# An antibody Fv against the acidic face of acyl carrier protein

The Fv covers a surface of acyl carrier protein where a partly hydrophobic helix runs into an acidic loop, with the C-terminus lying nearby.

Target sequence: MASQLDFKELQELSAEILGIDPEQVQMDKSFQRDLAADSLDLVELIAAIEDKYDVELPDEELEKMKTIADLWKFLEQKTAERLEA

Starting design: VH: DVQLQESGPSLVKPSQTLSLTCSVTGDSVRSRSWSWIRKFPGNRLEYMGYVDVRGSADYNPSLKSRISITRDTSKNQYYLDLNSVTTEDTATYYCANRLLKYWGQGTLVTVSA VL: DIVLTQSPATLSVTPGNSVSLSCRASQSVGFGLHWYQQKSHESPRLLIKFMFVLESGIPSRFSGSGSGTDFTLSINSVETEDFGMYFCQQRLGDIRTFGGGTKLEIK

All structures and outcomes described here are computed, and none has been confirmed by experiment. Numbering is sequential along each chain and follows no antibody scheme. Binder residues are marked heavy or light, and unmarked residues belong to the target. Each candidate is made from, and compared with, the best design so far, called the incumbent.

## The rim of the site and the helix face

The heavy R30L/R98S change seems to hurt predicted binding. In the starting design, heavy R30 hydrogen-bonds to the A85 backbone and heavy R98 forms a salt bridge with E56. The candidate cannot be placed reliably on the target, and either lost arginine could be responsible.

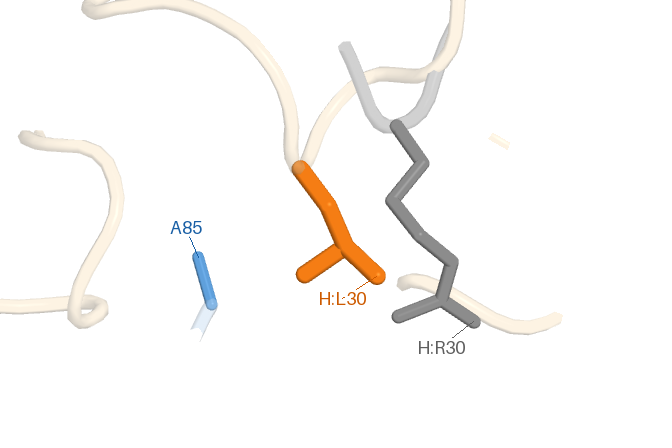
Heavy R30L beside A85, with the old side chain gray, the new one orange and target residues blue. Each close-up shows one of several predicted models, with close polar atoms joined by dashes; the text counts only contacts that most of the models share.

Heavy S31Q with light G32F is predicted to bind much more tightly and becomes the incumbent. Heavy Q31 only grazes R82, where serine made a backbone hydrogen bond. Light F32 rests against D59 and L62, whereas glycine hardly reached D59. Elsewhere, light F50 gains I46 and light R91 bonds to the L57 backbone, while heavy N97 and heavy L99 release D54. The new ring plausibly fills vacant space, although neither mutation is tested alone.

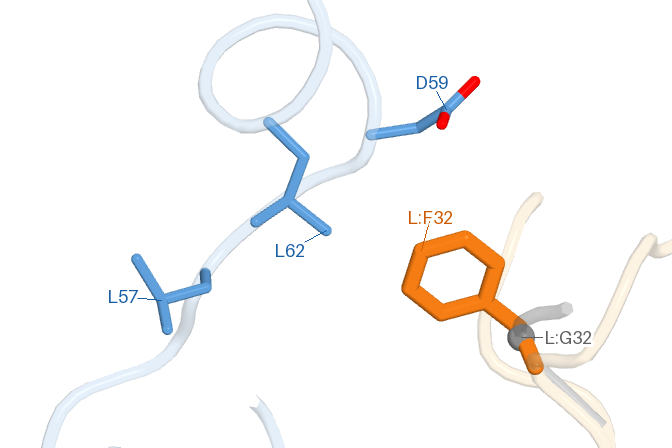
Light G32F with L57, D59 and L62.

With light F50S, computed target engagement falls far below the incumbent's. The phenylalanine lies across V43, I46, A47 and E50 on the helix, and without it no dependable pose emerges. Serine is probably too small and polar to cover this patch.

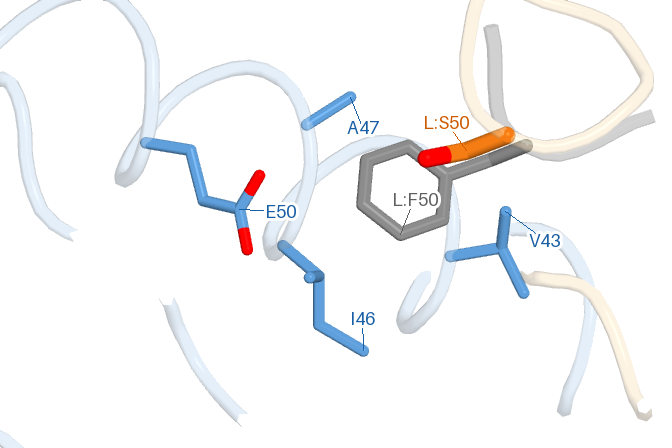
Light F50S laid onto the earlier pose, with V43, I46, A47 and E50.

Combining heavy R32S with light F31E appears to weaken modelled binding. The arginine formed a salt bridge with D54 and the phenylalanine touched V43. The Fv now sits differently, with the serine brushing E44 and the glutamate finding no stable partner. Removing a positive charge while adding a negative one presumably suits this acidic surface poorly.

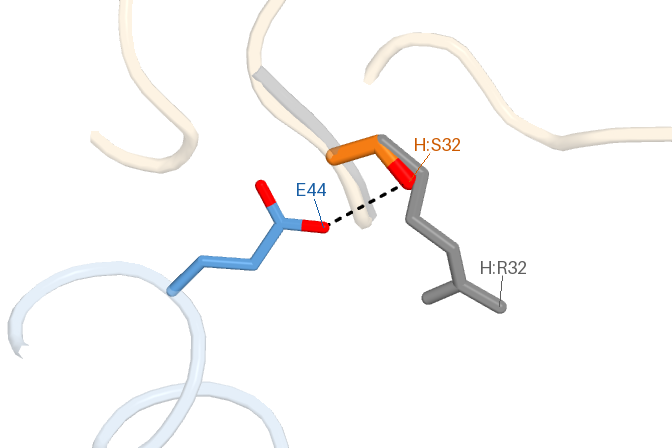
Heavy R32S near E44, with the old binder laid onto the new pose.

## Around the acidic loop

Heavy R98K with light G30N is expected to tighten binding, and both mutations are carried forward. The lysine keeps the salt bridge to E56 and also lies against that residue. The asparagine hydrogen-bonds to D59 from a previously idle position. Light F31 gains L62, while light R91 loses its bridge to E56. Either mutation could supply the benefit.

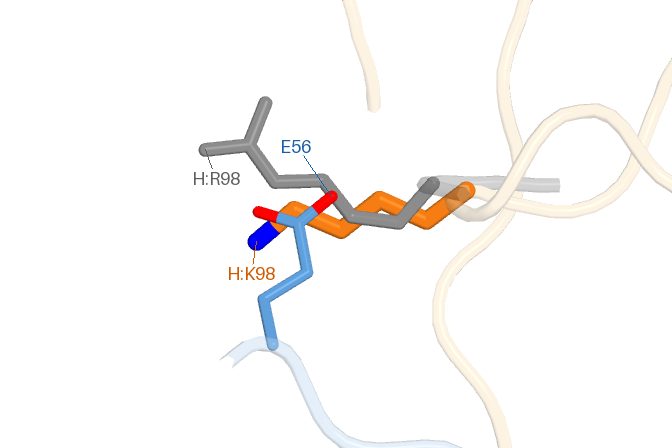
Heavy R98K beside E56.

The predicted effect of light R96N is a large loss of engagement. The arginine formed a salt bridge with E56, but the shorter, neutral asparagine holds no lasting contact. The pose shifts, bringing heavy R32 against E56 and loosening the fit of heavy K98 there. This single mutation suggests that light R96 helps keep the Fv in register.

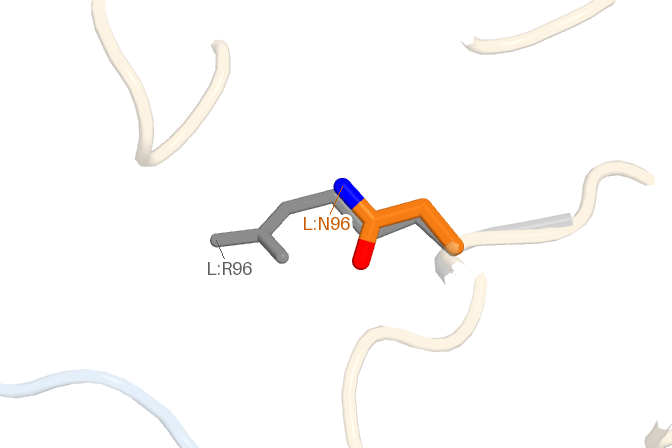
Light R96N, with the old binder laid onto the new pose and no target residue near enough to draw.

The light N30D/F31W change seems to lower predicted affinity. Tryptophan touches V43, I46 and L62, as phenylalanine did, while aspartate replaces the hydrogen bond to D59 with a close approach of negative charges. Repulsion is the likelier cause, though a cost from the larger ring cannot be excluded.

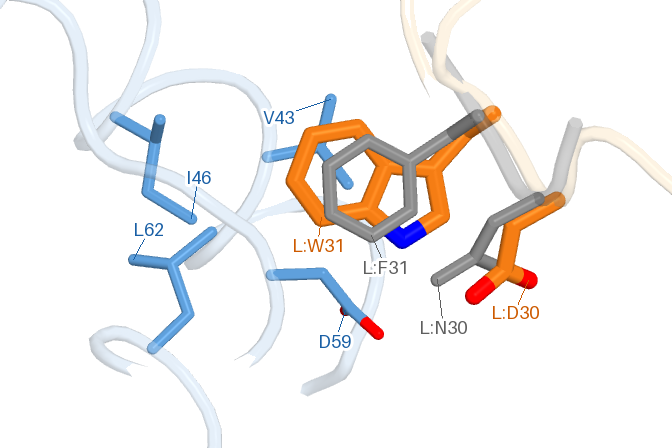
Light N30D/F31W with V43, I46, D59 and L62.

Heavy L99R probably leaves the modelled complex more tightly bound, and it joins the incumbent. Leucine merely leaned against D54 and E56. Arginine forms salt bridges with D51 and D54, hydrogen-bonds to the E50 backbone and lies along E50 and E56. Its long stem apparently preserves packing while its charged tip complements the surrounding carboxylates.

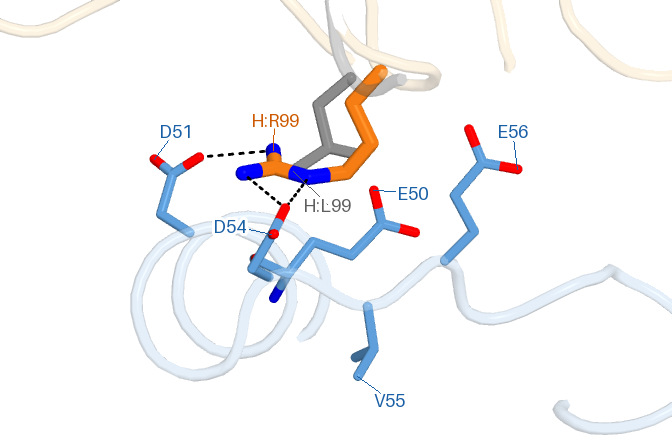
Heavy L99R among E50, D51, D54, V55 and E56.

For heavy R99T with light L92T, computed engagement is sharply reduced. Heavy T99 retains only the contact with E56, and light T92 gives up leucine's contact with D59. Salt bridges return between heavy R54 and E84 and between light R91 and E56, but evidently do not compensate for the shortened side chains.

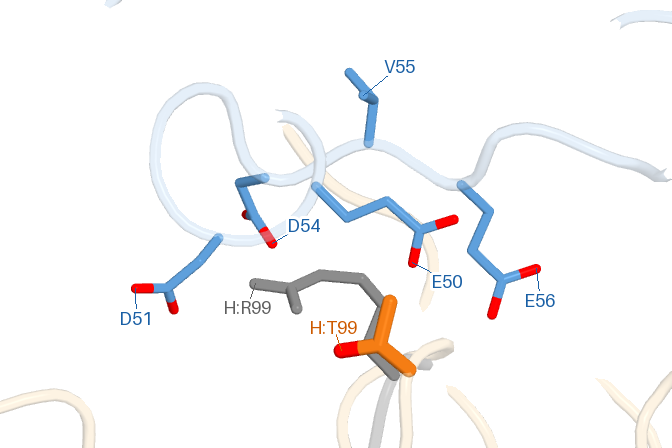
Heavy R99T among E50, D51, D54, V55 and E56.

Pairing heavy R99H with light F32L seems to hurt predicted binding badly. Histidine touches E56 and bonds to the V55 backbone but, being shorter and mostly neutral, is a poor replacement for arginine's bridges to D51 and D54. Leucine only skims D59, where the ring had rested. Both losses may contribute.

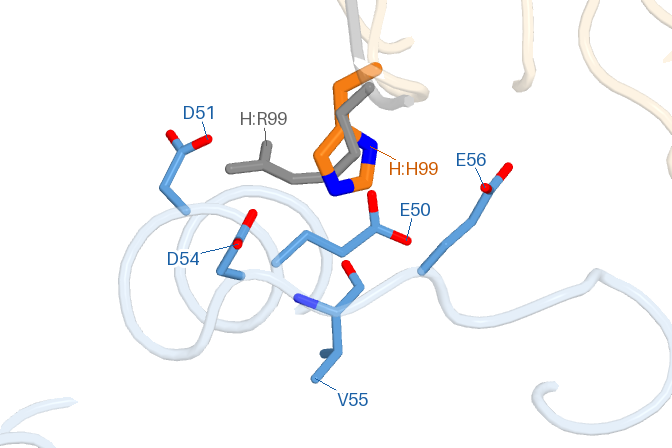
Heavy R99H among E50, D51, D54, V55 and E56.

## The light-chain aromatic residues and their polar surroundings

Light F50M is expected to leave the Fv less tightly bound. Methionine keeps I46 and A47 but loses V43 and E50, and heavy R99 no longer lies along E50. Together with the larger loss for serine, this suggests that a flexible hydrophobic chain only partly replaces a broad ring.

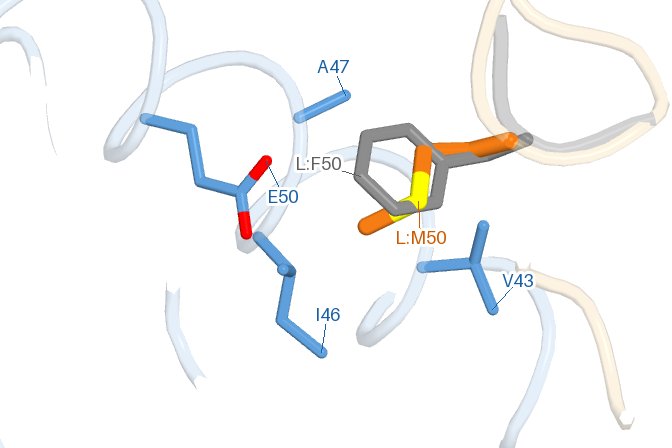
Light F50M with V43, I46, A47 and E50.

Under heavy R30L with light R91H, modelled engagement drops steeply. Heavy R30 held A85, while light R91 formed a salt bridge with E50, touched E56 and bonded to the L57 backbone. No trustworthy pose remains. Both candidates carrying heavy R30L end this way, but each also removes another arginine, so the cause is unresolved.

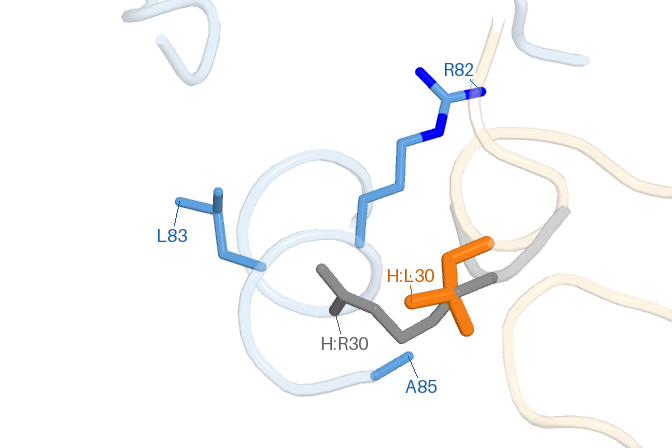
Heavy R30L laid onto the earlier pose, with R82, L83 and A85.

The light F31L/F32Q change appears to weaken computed binding. Leucine keeps V43 but lets go of I46 and L62, and glutamine exchanges ring packing for a hydrogen bond to D59. Light R91 also loses its bond to L57. The new polar contact probably does not repay the lost hydrophobic cover.

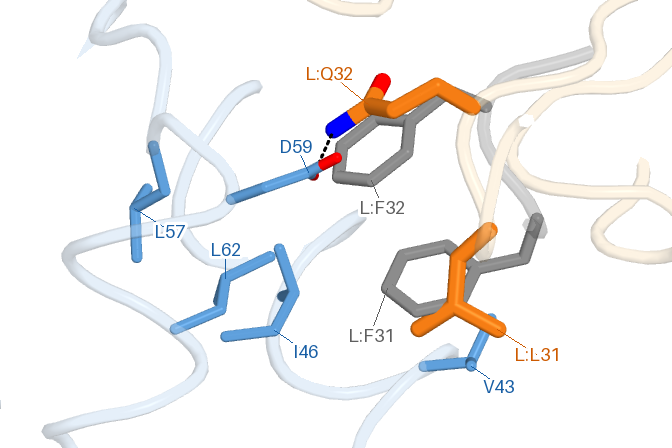
Light F31L/F32Q with V43, I46, L57, D59 and L62.

Light F52I/L92F is predicted to bind about as tightly as the incumbent, which is retained. Isoleucine touches only V43, where the ring also reached L40 and E44, and light F50 slips off V43. Light F92 meets D59 as leucine did. These positions may be tolerant, or the mutations may offset each other.

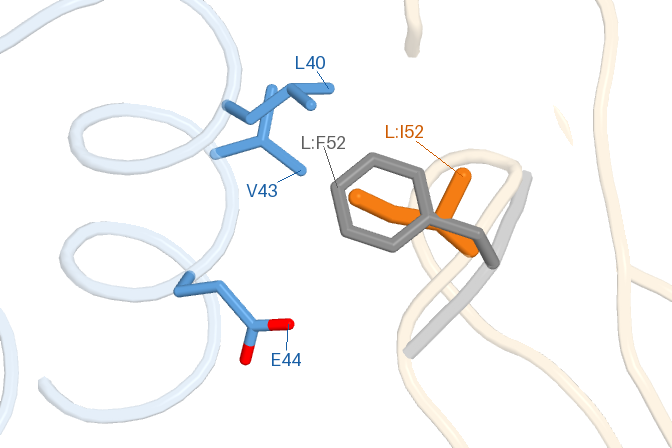
Light F52I with L40, V43 and E44.

## The charged contacts from D51 to D59

The computed effect of heavy R54K/R99Q is reduced engagement. Lysine settles against E81, which arginine scarcely reached. Glutamine keeps E56 but loses E50 and the bridges to D51 and D54. As with threonine and histidine, the missing charge is a plausible cause, although each of these replacements comes with a second mutation.

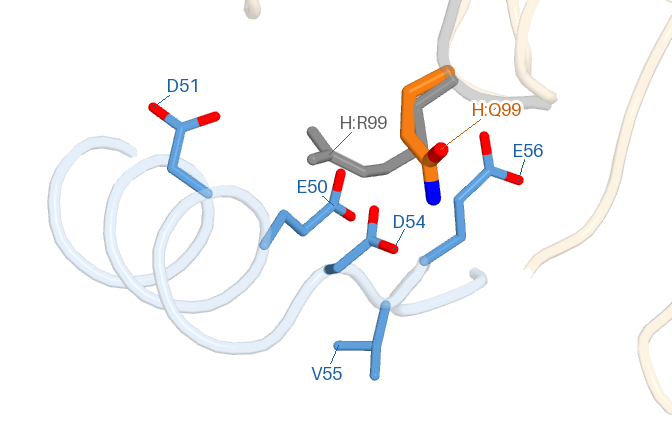
Heavy R99Q among E50, D51, D54, V55 and E56.

The light F32W/K49L change seems to impair predicted binding. Tryptophan extends the ring's contact from D59 to P58 and L62, but leucine abandons the framework lysine's salt bridge with D51. Heavy R99 loses D51 too, light N30 loses D59, and light F50 loses E50. The added packing apparently fails to offset this disruption.

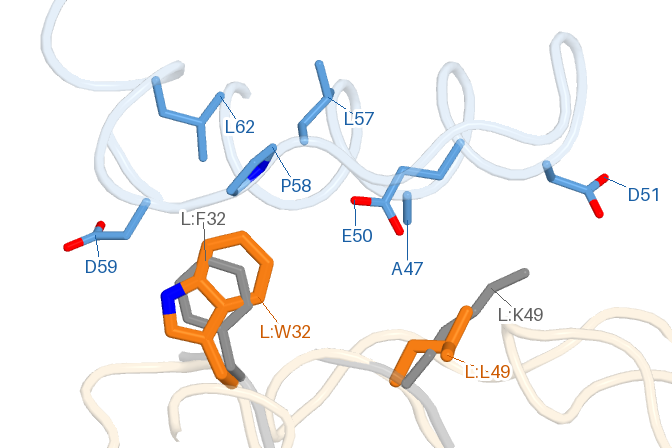
Light F32W/K49L with A47, E50, D51, P58, D59 and L62.

Light F31N/F32R probably leaves the modelled complex less tightly bound. Arginine forms a salt bridge with D59, where the ring simply rested, touches P58 and bonds to the L57 backbone, which light R91 releases. Asparagine, however, loses I46 and L62 and only grazes V43. Added charge complementarity seems insufficient when the hydrophobic patch is uncovered.

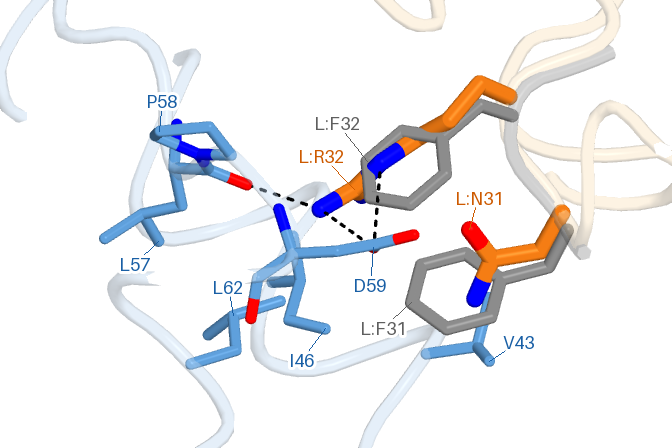
Light F31N/F32R with V43, I46, L57, P58, D59 and L62.

## The interface as a whole

The best design carries heavy S31Q/R98K/L99R and light G30N/G32F. Its interface is confidently modelled, and its predicted binding is far better than that of the start.

Final design: VH: DVQLQESGPSLVKPSQTLSLTCSVTGDSVRQRSWSWIRKFPGNRLEYMGYVDVRGSADYNPSLKSRISITRDTSKNQYYLDLNSVTTEDTATYYCANKRLKYWGQGTLVTVSA VL: DIVLTQSPATLSVTPGNSVSLSCRASQSVNFFLHWYQQKSHESPRLLIKFMFVLESGIPSRFSGSGSGTDFTLSINSVETEDFGMYFCQQRLGDIRTFGGGTKLEIK

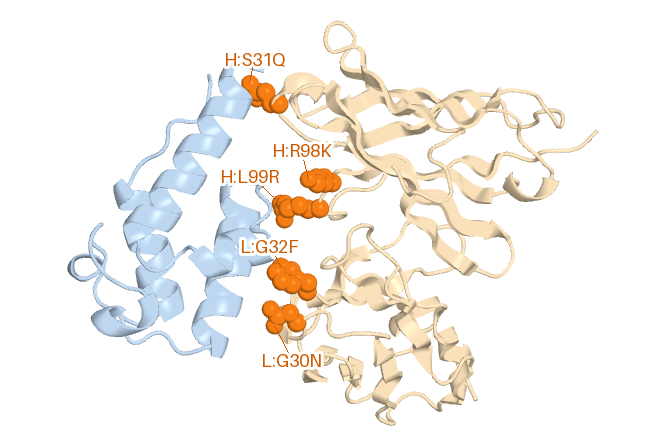
The final complex, with the target pale blue, the binder pale orange and side chains that differ from the start as orange spheres.

The predictions favor aromatic cover over the helix and long, positive side chains around the acidic loop. Single mutations give the clearest support: phenylalanine at light 50 over V43, I46 and A47, arginine at light 96 against E56, and arginine at heavy 99 reaching D51 and D54.

Paired mutations point more tentatively to phenylalanines at light 31 and light 32, a neutral hydrogen-bond donor at light 30, and lysine at heavy 98. They also favor retaining heavy R30, heavy R32, light K49 and light R91, while light 52 and light 92 may allow some variation. The predictions discourage acidic residues at light 30 or light 31, smaller side chains in place of the central rings, and neutral replacements for the basic residues facing E50, D51, D54 and E56.